Biochemist: The target is a DUF4224 domain-containing protein from Solimonas, possibly just one domain of it: MFLTDEEIESLTRKKQHAAQARALDAIGLKYAMRGDGSLVVLHSAVEALLNPDTKRKPKPAIPEPNWDAIR

The starting binder is an antibody Fv: VH: QVQLVQSGGGLVQPGGSLRVSCAASGFNFKDYWMDWVRQAPGKGFEWVGRSKNKQAGFTTEYAASVRGRFTISRHTSEDLLYLELNTVKTEDTAVYFCARLGFKIDEGGGIVLILDIWGQGTMVTVSS VL: DIQMTQSPSSVSASVGDRVIITCRASQGIGSDLAWYQQKPGRAPRLLIYDASRLASGVPSRFSGRGSGTEFTLTINSLQPEDFATYYCQQDDSSPPTFGGGTKVEIK

Predicted structure:
């Protein structure tokens, strides 16, 4: 479902939320921010970005989450 | 094959303007942050600025030394990156490189950002 | 901005020598350090990323070490094609910044 804070730190190799966001922005990975600045990242978003074969996504059968609603 | 091919540049008087261009091929241009980096003759490198990717709306950042004078933009359907140098000074004399901010995955699954593809460079000389 | 200090500024060495180049960051950058080789009139070529990882096609005589604030590039058995200027670069935080360079000259 969502990456844990530890998984986000491992993925971005950054401890500070702003630096984590910069790393995700640079690679075009979608995320949302909580009110405390921590990030919300879906496992499926990471898998889609890091697997080259999945970069050519088929049309989704299931609507994506409302990223703006997750805070 | 992934490459960046530059054009433009040349001689310009102080206070003048010119444009340097960078043509991308072999990769999905709009998905990457793109940087401009300059090298004064006999000197090291100075980051000039960047155009972020499509997801960030192609927003830009600039080094303090050029903010307000230089403009970075894209022609996305033609895979072109531009640097417009305005109100130039003699200290802007340099070779200007475009570069792609790419990424690699380390052994732990972490993202490593790198300037992995560079253009050949374009000389800009600011002289009366 | 993170200042990158590189030493030495130049070195003269013979083919077969071991050359060591040092880069220091003004604050900790983890392992977010790249090394580039530049020959006159050319674009830089990525040698090392993530402090120690060889870029594709780079000979194994090149190696990198370090983390935090102190980093080294080693050329183990210098070859004629290795005379060039070498630069370190951090991208731990914006703006990316570069060392002043080390010119390697072959006697």
């Amino acid at each position: 479902m969502f990456l844990t804070d530890e998984e986000i730190e491992s993925l971005t190799r950054k401890k500070q939320h702003a630096a984590q966001a910069r790393a995700l922005d640079a690679i075009g990975l979608k995320y949302a921010m909580r009110g405390d600045g921590s990030l919300v990242v879906l496992h499926s978003a990471v898998e889609a970005l890091l697997n080259p074969d999945t970069k050519r996504k088929p049309k989704p059968a299931i609507p994506e989450p409302n990223w703006d609603a997750i805070r | 094959q992934v490459q960046l091919v530059q054009s433009g540049g040349g001689l310009v008087q102080p206070g003048g303007s010119l444009r340097v261009s960078c043509a991308a091929s072999g990769f999905n241009f709009k998905d990457y942050w793109m940087d401009w980096v300059r090298q004064a003759p006999g000197k090291g490198f100075e980051w000039v600025g960047r155009s972020k990717n499509k997801q960030a709306g192609f927003t830009t950042e600039y080094a303090a030394s050029v903010r307000g004078r230089f403009t970075i933009s894209r022609h996305t359907s033609e895979d072109l990156l531009y640097l417009e140098l305005n109100t130039v000074k003699t200290e802007d004399t340099a070779v200007y490189f475009c570069a792609r901010l790419g990424f690699k995955i380390d052994e732990g699954g972490g993202i490593v950002l790198i300037l992995d593809i560079w253009g050949q460079g374009t000389m800009v000389t600011v002289s009366s | 901005d993170i200042q990158m200090t590189q030493s030495p500024s130049s070195v003269s060495a013979s083919v077969g020598d071991r050359v060591i180049i040092t880069c220091r960051a003004s604050q900790g950058i983890g392992s977010d350090l790249a090394w580039y080789q530049q020959k006159p009139g050319r674009a830089p070529r990525l040698l090392i990323y993530d402090a120690s990882r060889l870029a594709s096609g780079v000979p194994s005589r090149f190696s990198g070490r370090g983390s935090g604030t102190e980093f080294t590039l080693t050329i183990n058995s210098l070859q004629p094609e290795d005379f060039a200027t070498y630069y370190c670069q951090q991208d731990d935080s914006s703006p990316p910044t570069f060392g002043g360079g080390t010119k390697v000259e072959i006697k």

Where do they meet?

Structural biologist: Every structure and binding effect we discuss is a computational prediction, with no measurement behind it. Antibody residues carry H: or L: for the heavy or light chain, numbered sequentially along each; residues without a prefix are the target's.

The site centres on a helical stretch from Arg22 to Ile27, with Leu11 and Leu50 on other helical segments, and loops bearing Arg13, Lys14 and Gly28. The heavy chain covers the nonpolar side chains, while light-chain aspartates pair with Arg13, Lys14 and Arg22. The starting design is our first lead.

Biochemist: How does H:Ile111→Lys, in CDR-H3, fare against the current lead?

Structural biologist: It is predicted to fare far worse. The isoleucine rests against Leu11 and Ile27, and its backbone hydrogen-bonds to Leu11 and Arg13. With lysine, no reliable binding arrangement emerges. Presumably a charge is poorly tolerated among those nonpolar side chains.

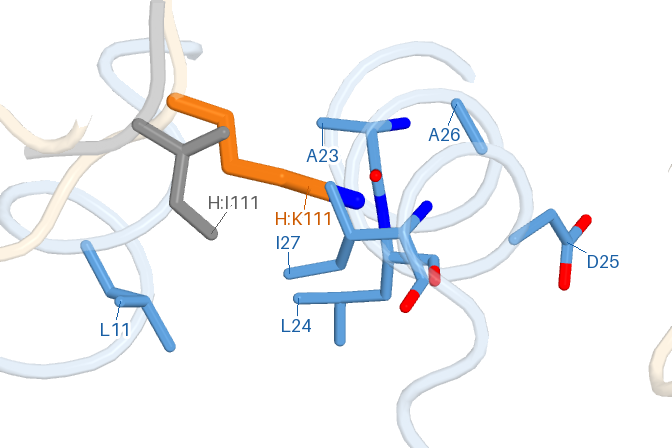
H:Ile111→Lys laid onto the earlier pose near Leu11 and Ile27, with the old side chain gray, the new one orange and target residues blue. Here and below, any dashes link polar atoms that lie close in one sampled model; a bond that most other predictions lack is treated as absent in the text.

Biochemist: Is H:Ile111→Gly an improvement?

Structural biologist: No, a large predicted regression, again without a trustworthy pose. Glycine could still make backbone hydrogen bonds, so the likely problem is the missing side chain, perhaps along with a floppier loop.

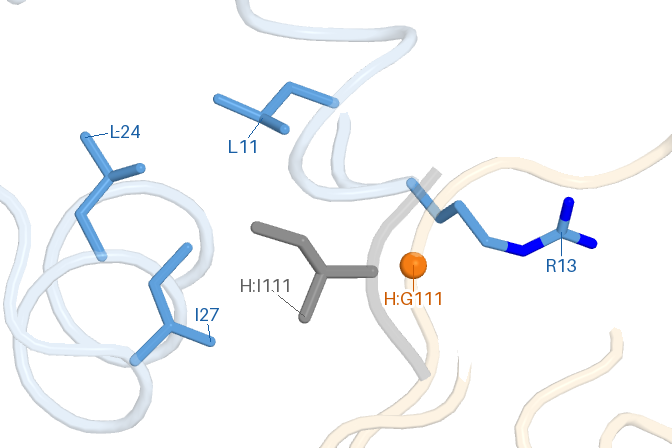
H:Ile111→Gly near Leu11, Arg13 and Ile27.

Biochemist: Which direction does binding move with H:Gln55→Asn, in CDR-H2?

Structural biologist: Predicted binding stays flat. Glutamine lies against Gly28; the shorter asparagine hydrogen-bonds to that residue's backbone as the pose shifts. It looks like an even trade.

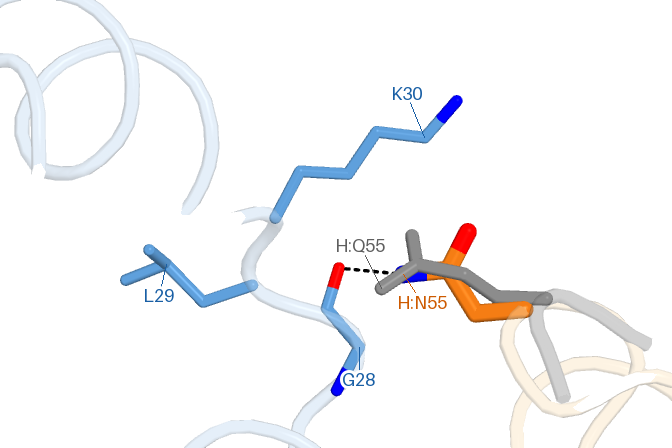
H:Gln55→Asn beside Gly28, Leu29 and Lys30, with the old binder laid onto the new pose.

Biochemist: Should H:Leu101→Phe, in CDR-H3, bind worse than the current lead?

Structural biologist: No, it is expected to bind about the same. Leucine only grazes Ala26, whereas the ring presses against it. But H:Trp33 loses its hydrogen bond to the Asp25 backbone, and H:Asp106 its salt bridge to Arg13, which may cancel the gain.

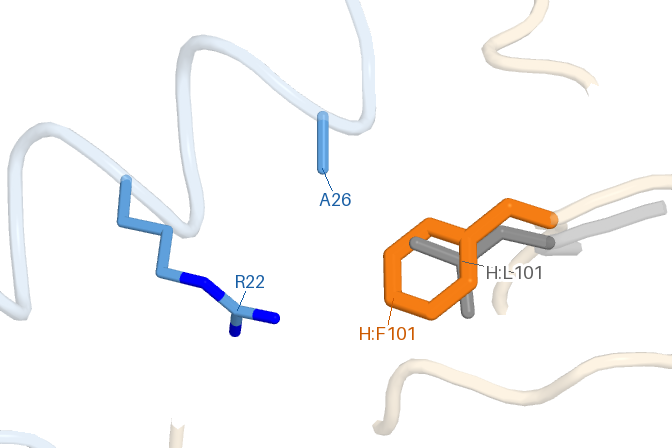
H:Leu101→Phe near Arg22 and Ala26.

Biochemist: True or false: H:Ile111→Tyr would favor binding.

Structural biologist: False; it is predicted to disfavor binding, though less severely than lysine or glycine. Tyrosine keeps the Leu11 backbone bond, still covers Leu11 and Ile27, and reaches Leu49, but the bond to Arg13 goes. I infer that a compact aliphatic side chain fits this patch best.

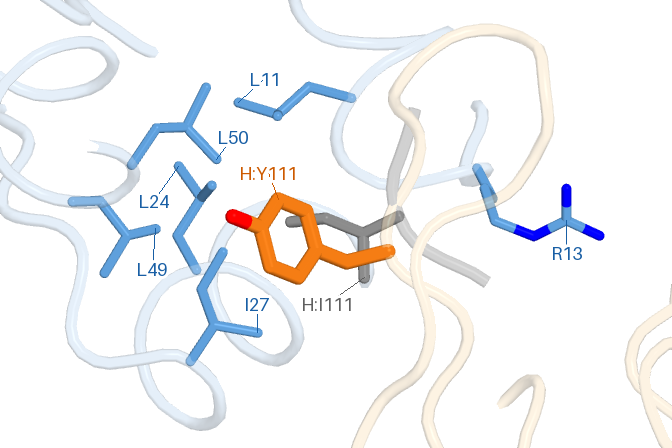
H:Ile111→Tyr among Leu11, Ile27, Leu49 and Leu50.

Biochemist: How does H:Asn53→Ile, in CDR-H2, fare?

Structural biologist: Worse, in the prediction. Asparagine hydrogen-bonds to the Asp25 backbone. Isoleucine's side chain cannot, and only brushes Asp25 and Gly28. H:Gln55 gains a bond to the Gly28 backbone, apparently too little to compensate.

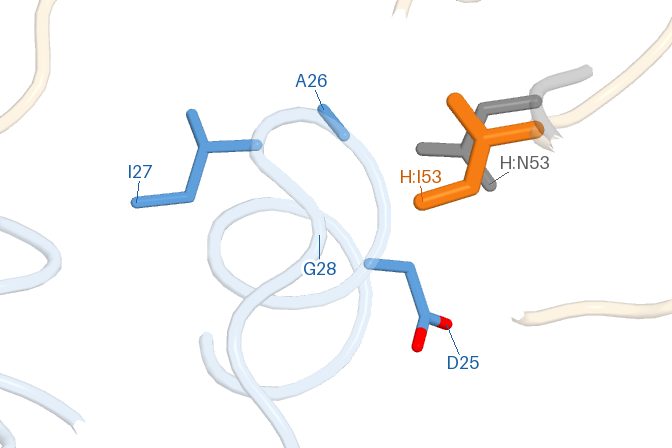
H:Asn53→Ile near Asp25 and Gly28.

Biochemist: Does H:Trp33→Phe, in CDR-H1, improve binding?

Structural biologist: Yes, a predicted improvement, and it becomes the current lead. Tryptophan lies across Arg22, Asp25 and Ala26 and hydrogen-bonds to the Asp25 backbone; phenylalanine keeps just the packing on Asp25 and Ala26. The pose shifts, so that H:Gln55 hydrogen-bonds to Asp25, H:Ala56 settles against it, and H:Leu113 meets Ala23. H:Ile105 leaves Leu50, and H:Ile111 loses its Arg13 bond. The smaller ring may let its neighbours seat better on the helix.

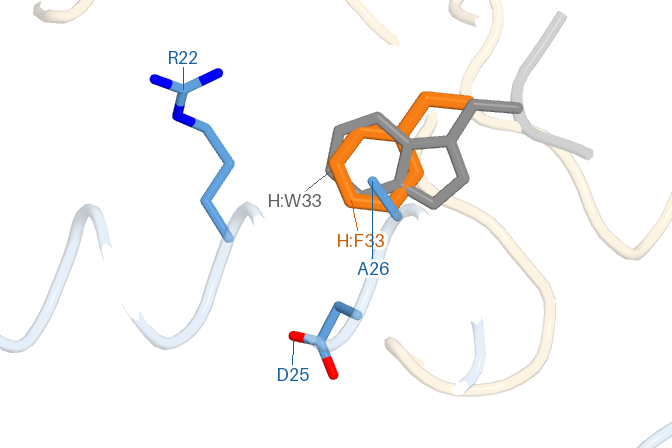
H:Trp33→Phe beside Arg22, Asp25 and Ala26.

Biochemist: Which way does binding move with H:Asn28→Met, H:Arg50→Asp and H:Leu101→Tyr together?

Structural biologist: Nowhere, by the prediction, so the lead stands. H:28 has no lasting target contact either way. H:Asp50 replaces a like charge near Arg22 with a salt bridge, and H:Tyr101 packs against and hydrogen-bonds to Arg22. However, in the shifted pose L:Asp91 loses its own bridge to Arg22, and H:Lys52 brings another positive charge close. The arginine may simply be trading partners.

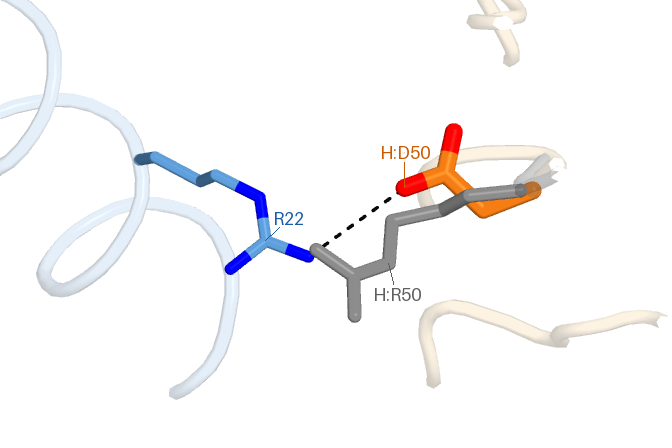
H:Arg50→Asp beside Arg22, with the old binder laid onto the new pose.

Biochemist: Should H:Phe58→Tyr, H:Leu101→Glu and H:Phe103→Tyr together bind worse?

Structural biologist: No, this mutant is expected to bind better, and all its changes pass into the current lead. Where leucine skimmed Ala26, H:Glu101 forms a salt bridge with Arg22. H:Tyr103 sits on Ile27 as phenylalanine did, and H:58 stays clear of the target. As the pose adjusts, H:Phe33, H:Arg50 and H:Leu113 close around Arg22, the leucine leaving Ala26. The new charge pair is a plausible cause, but it is not tested alone.

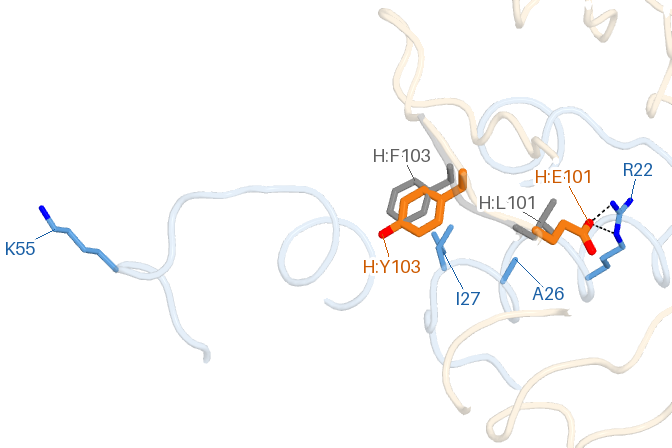
H:Phe103→Tyr and H:Leu101→Glu near Arg22, Ala26 and Ile27.

Biochemist: True or false: combining H:Asp31→Ile, H:Ile105→Val, H:Asp106→Val and H:Val112→Ile would favor binding.

Structural biologist: False; computed binding weakens. H:31 still grazes Ala26, H:105 contacts Leu50 with either side chain, and H:112 stays against Arg13. But H:Val106 cannot keep the aspartate's salt bridge to Arg13, and L:Asp32 loses its bridge there too. Depriving that arginine of acidic partners is my suspect, though the changes come together.

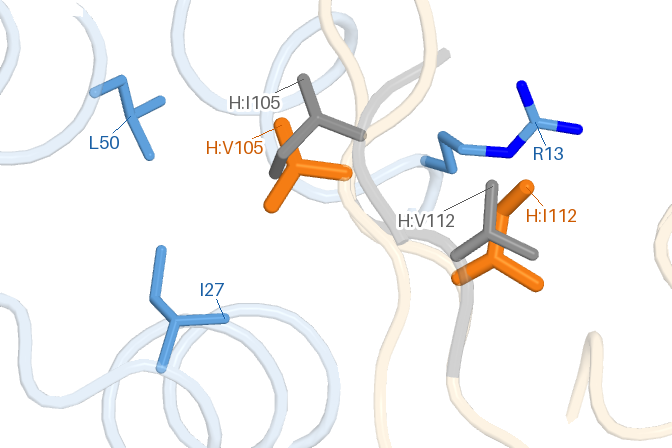
H:Val112→Ile and H:Ile105→Val near Arg13, Ile27 and Leu50.

Biochemist: How does H:Leu113→Val, in CDR-H3, fare?

Structural biologist: Far worse, according to the prediction. Leucine nestles against Arg22 and Ala23, while valine scarcely reaches Arg22 and Ala26. H:Phe33 also comes off Ala26. The shorter side chain probably leaves a gap against the helix.

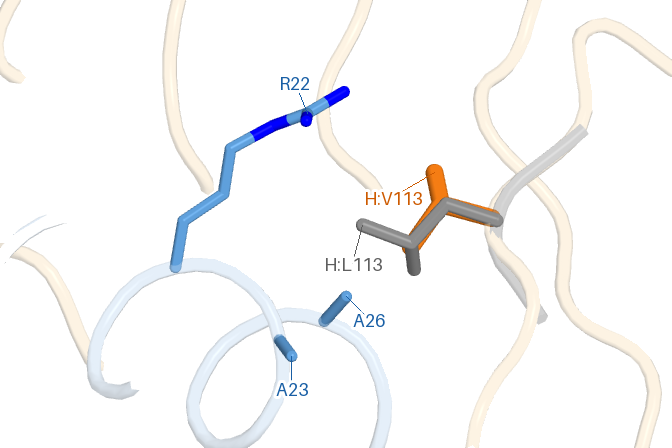
H:Leu113→Val near Arg22, Ala23 and Ala26.

Biochemist: Is L:Ser93→Glu, in CDR-L3, an improvement?

Structural biologist: No; predicted binding is neither better nor worse. Neither side chain makes sustained contact with the target. Even beside a basic site, an added acid seems to need a partner within reach.

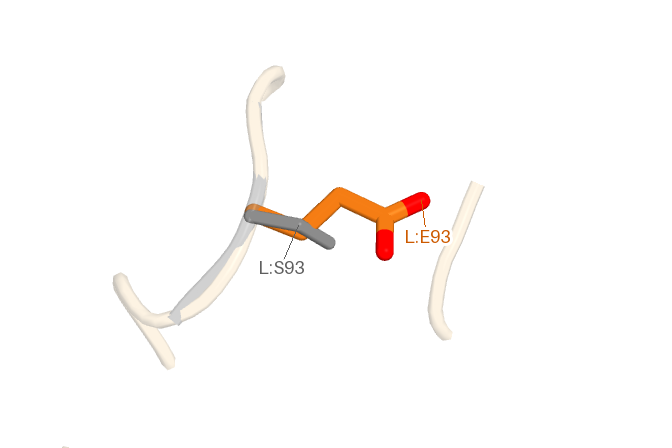
L:Ser93→Glu, with no target residue close enough to be drawn.

Biochemist: Which direction does binding take with H:Ala56→Thr, H:Glu101→Leu, H:Tyr103→Glu and H:Gly109→Glu?

Structural biologist: Sharply downward, in the model. Leucine at H:101 gives up the Arg22 salt bridge, and H:Glu103 puts a charge against nonpolar Ile27, where a ring was. H:Thr56 stays on Asp25, and H:109 goes from skimming Leu11 and Leu50 to a backbone bond with Arg13. The pose moves, taking H:Phe33 and H:Arg50 off Arg22. The lost bridge and misplaced charge could both contribute.

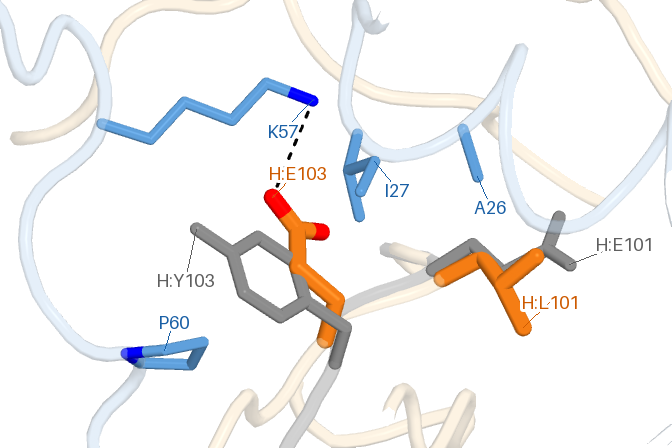
H:Tyr103→Glu and H:Glu101→Leu near Ala26 and Ile27, with the old binder laid onto the new pose.

Biochemist: Should H:Leu113→Tyr bind worse than the current lead?

Structural biologist: Yes, it is predicted to be far worse. Tyrosine keeps leucine's packing on Arg22 and Ala23 and adds hydrogen bonds to Arg22 and the Ala23 backbone, although H:Arg50 parts from Arg22. Those contacts don't explain so large a drop. Taken with valine, it suggests a space closely matched to leucine's size and shape.

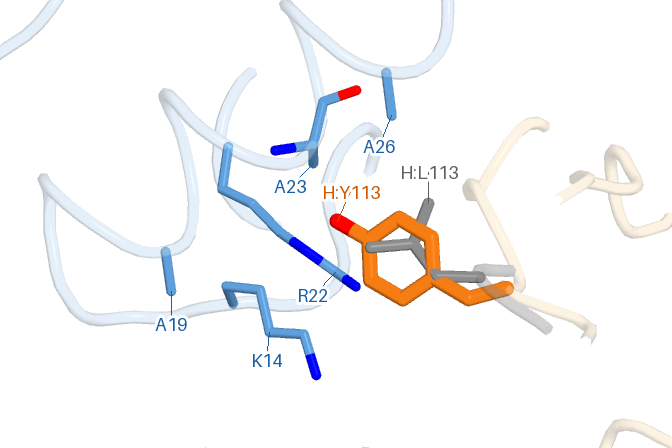
H:Leu113→Tyr near Ala19, Arg22, Ala23 and Ala26.

Biochemist: True or false: H:Val112→Ile on its own would favor binding.

Structural biologist: False; computed binding is essentially unaffected. Both side chains lean on Arg13. The pose shifts, with H:Tyr103 taking over from H:Phe33 at Ala26 and L:Arg53 nearing the like-charged Arg13. So the earlier mutant containing this change probably owes its decline to the other changes.

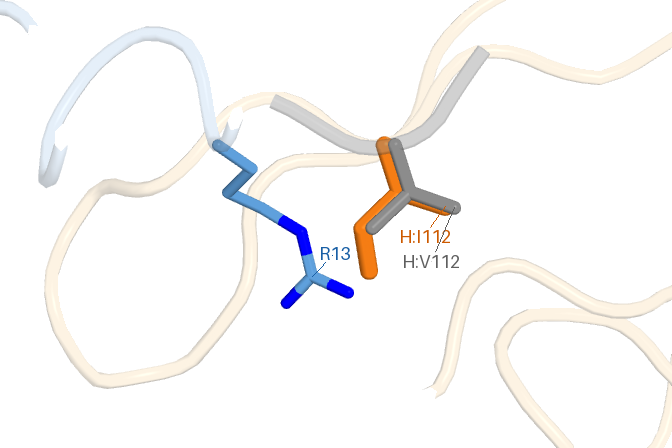
H:Val112→Ile beside Arg13, with the old binder laid onto the new pose.

Biochemist: How does the mutant with H:Ile105→Val, H:Gly110→Gln and L:Asp32→Gln fare?

Structural biologist: It is predicted to fare worse. H:Val105 still meets Leu50, and H:Gln110 hydrogen-bonds to Ser10 and Arg13, which glycine hardly reached. But in CDR-L1, L:Gln32 offers only neutral hydrogen bonds in place of salt bridges to Arg13 and Lys14. H:Val112 also comes off Arg13, and H:Arg50 and H:Leu113 off Arg22. The new bonds apparently don't repay these losses, though no single change can be blamed.

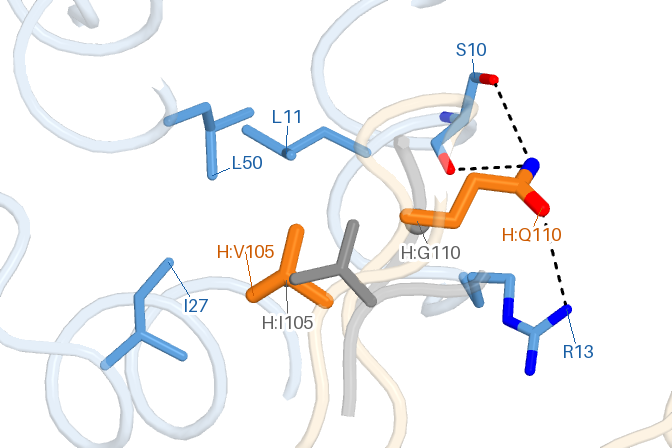
H:Gly110→Gln and H:Ile105→Val near Ser10, Arg13 and Leu50.

Biochemist: Do H:Phe33→Asp, H:Ile105→Arg and H:Gly110→Ser together improve binding?

Structural biologist: No, they bring a large predicted regression. The ring spanning Arg22, Asp25 and Ala26 gives way to an aspartate that just brushes Arg22, and H:Arg105 largely loses isoleucine's hold on Leu50. H:Ser110 bonds to the Ser10 backbone and touches Arg13, but the shifted pose pulls H:Ala56 from Asp25 and H:Leu113 from Arg22. Replacing nonpolar packing with charges is the likely cost.

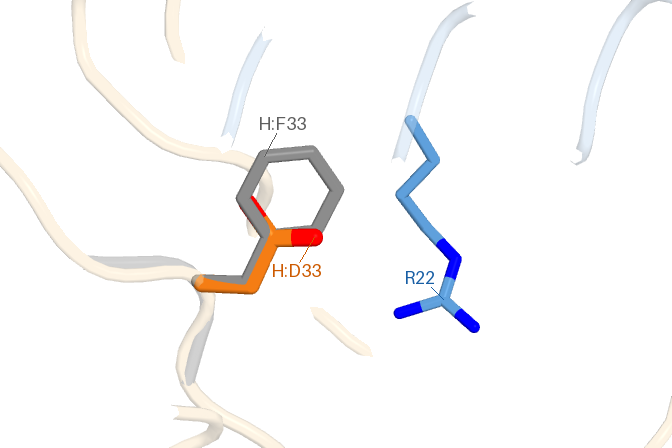
H:Phe33→Asp near Arg22, with the old binder laid onto the new pose.

Biochemist: Which direction does binding move with H:Gln55→His, H:Val112→Ile, L:Asp50→Asn and L:Pro96→Leu?

Structural biologist: Upward, by the prediction, making this the current lead. Histidine gives up glutamine's hydrogen bond to Asp25, keeps the one to the Leu29 backbone, and extends the packing from Asp25 and Gly28 to Leu29 and Lys30. L:Asn50 holds Arg13 by a hydrogen bond instead of a salt bridge. H:Ile112 only grazes Arg13, and L:Leu96 comes just within reach of Arg22.

Elsewhere, H:Lys52 pairs with Asp25 and H:Ile111 regains its Arg13 bond, while L:Asp91 loses its bridge to Arg22. Broader coverage around Asp25 may be what helps, but the credit belongs to the whole set.

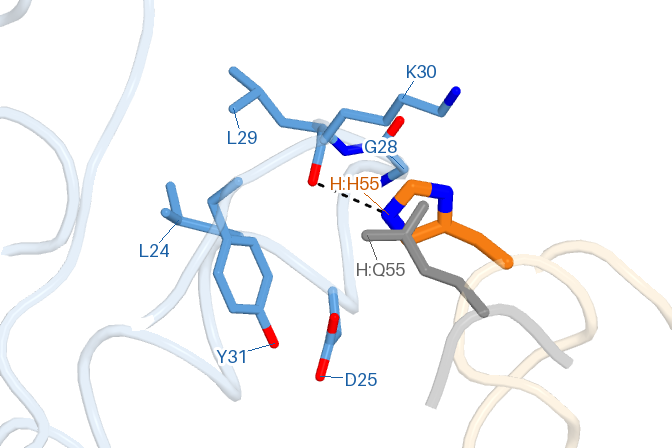
H:Gln55→His beside Asp25, Gly28, Leu29 and Lys30.

Biochemist: Which design comes out best overall?

Structural biologist: That one, with a confidently modelled interface and far better predicted binding than the start. It carries H:Trp33→Phe, H:Gln55→His, H:Phe58→Tyr, H:Leu101→Glu, H:Phe103→Tyr, H:Val112→Ile, L:Asp50→Asn and L:Pro96→Leu.

Its sequences are: VH: QVQLVQSGGGLVQPGGSLRVSCAASGFNFKDYFMDWVRQAPGKGFEWVGRSKNKHAGYTTEYAASVRGRFTISRHTSEDLLYLELNTVKTEDTAVYFCAREGYKIDEGGGIILILDIWGQGTMVTVSS VL: DIQMTQSPSSVSASVGDRVIITCRASQGIGSDLAWYQQKPGRAPRLLIYNASRLASGVPSRFSGRGSGTEFTLTINSLQPEDFATYYCQQDDSSPLTFGGGTKVEIK

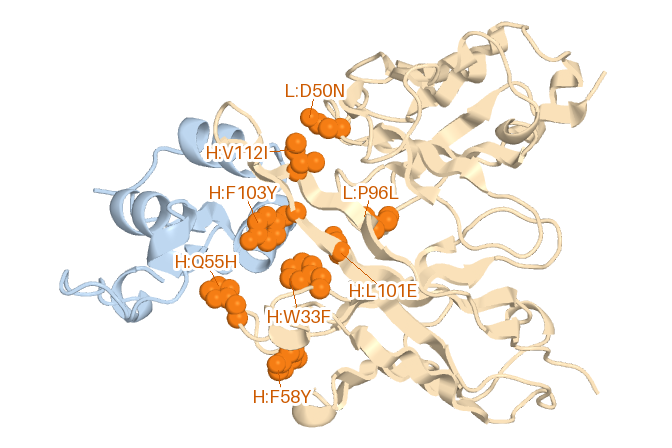
The whole final complex, with the target pale blue, the binder pale orange and side chains that differ from the start as orange spheres.

Biochemist: So what does this target want from a binder?

Structural biologist: The predictions favor closely fitted nonpolar side chains: isoleucine at H:111 against Leu11 and Ile27, leucine at H:113 against Arg22 and Ala23, and phenylalanine at H:33 across the helix. They also favor asparagine at H:53 for the Asp25 backbone.

On evidence from combined changes only, they favor a ring at H:103 over Ile27, isoleucine at H:105 by Leu50, histidine at H:55 along the Gly28 loop, and acids placed to meet the basic residues: H:Glu101 for Arg22, and L:Asp32 for Arg13 and Lys14. Not every salt bridge seems essential, since the best design has asparagine at L:50.

They argue against putting charges on the nonpolar patch, shrinking or enlarging H:111 or H:113, and trusting extra hydrogen bonds to make up for a poorer fit.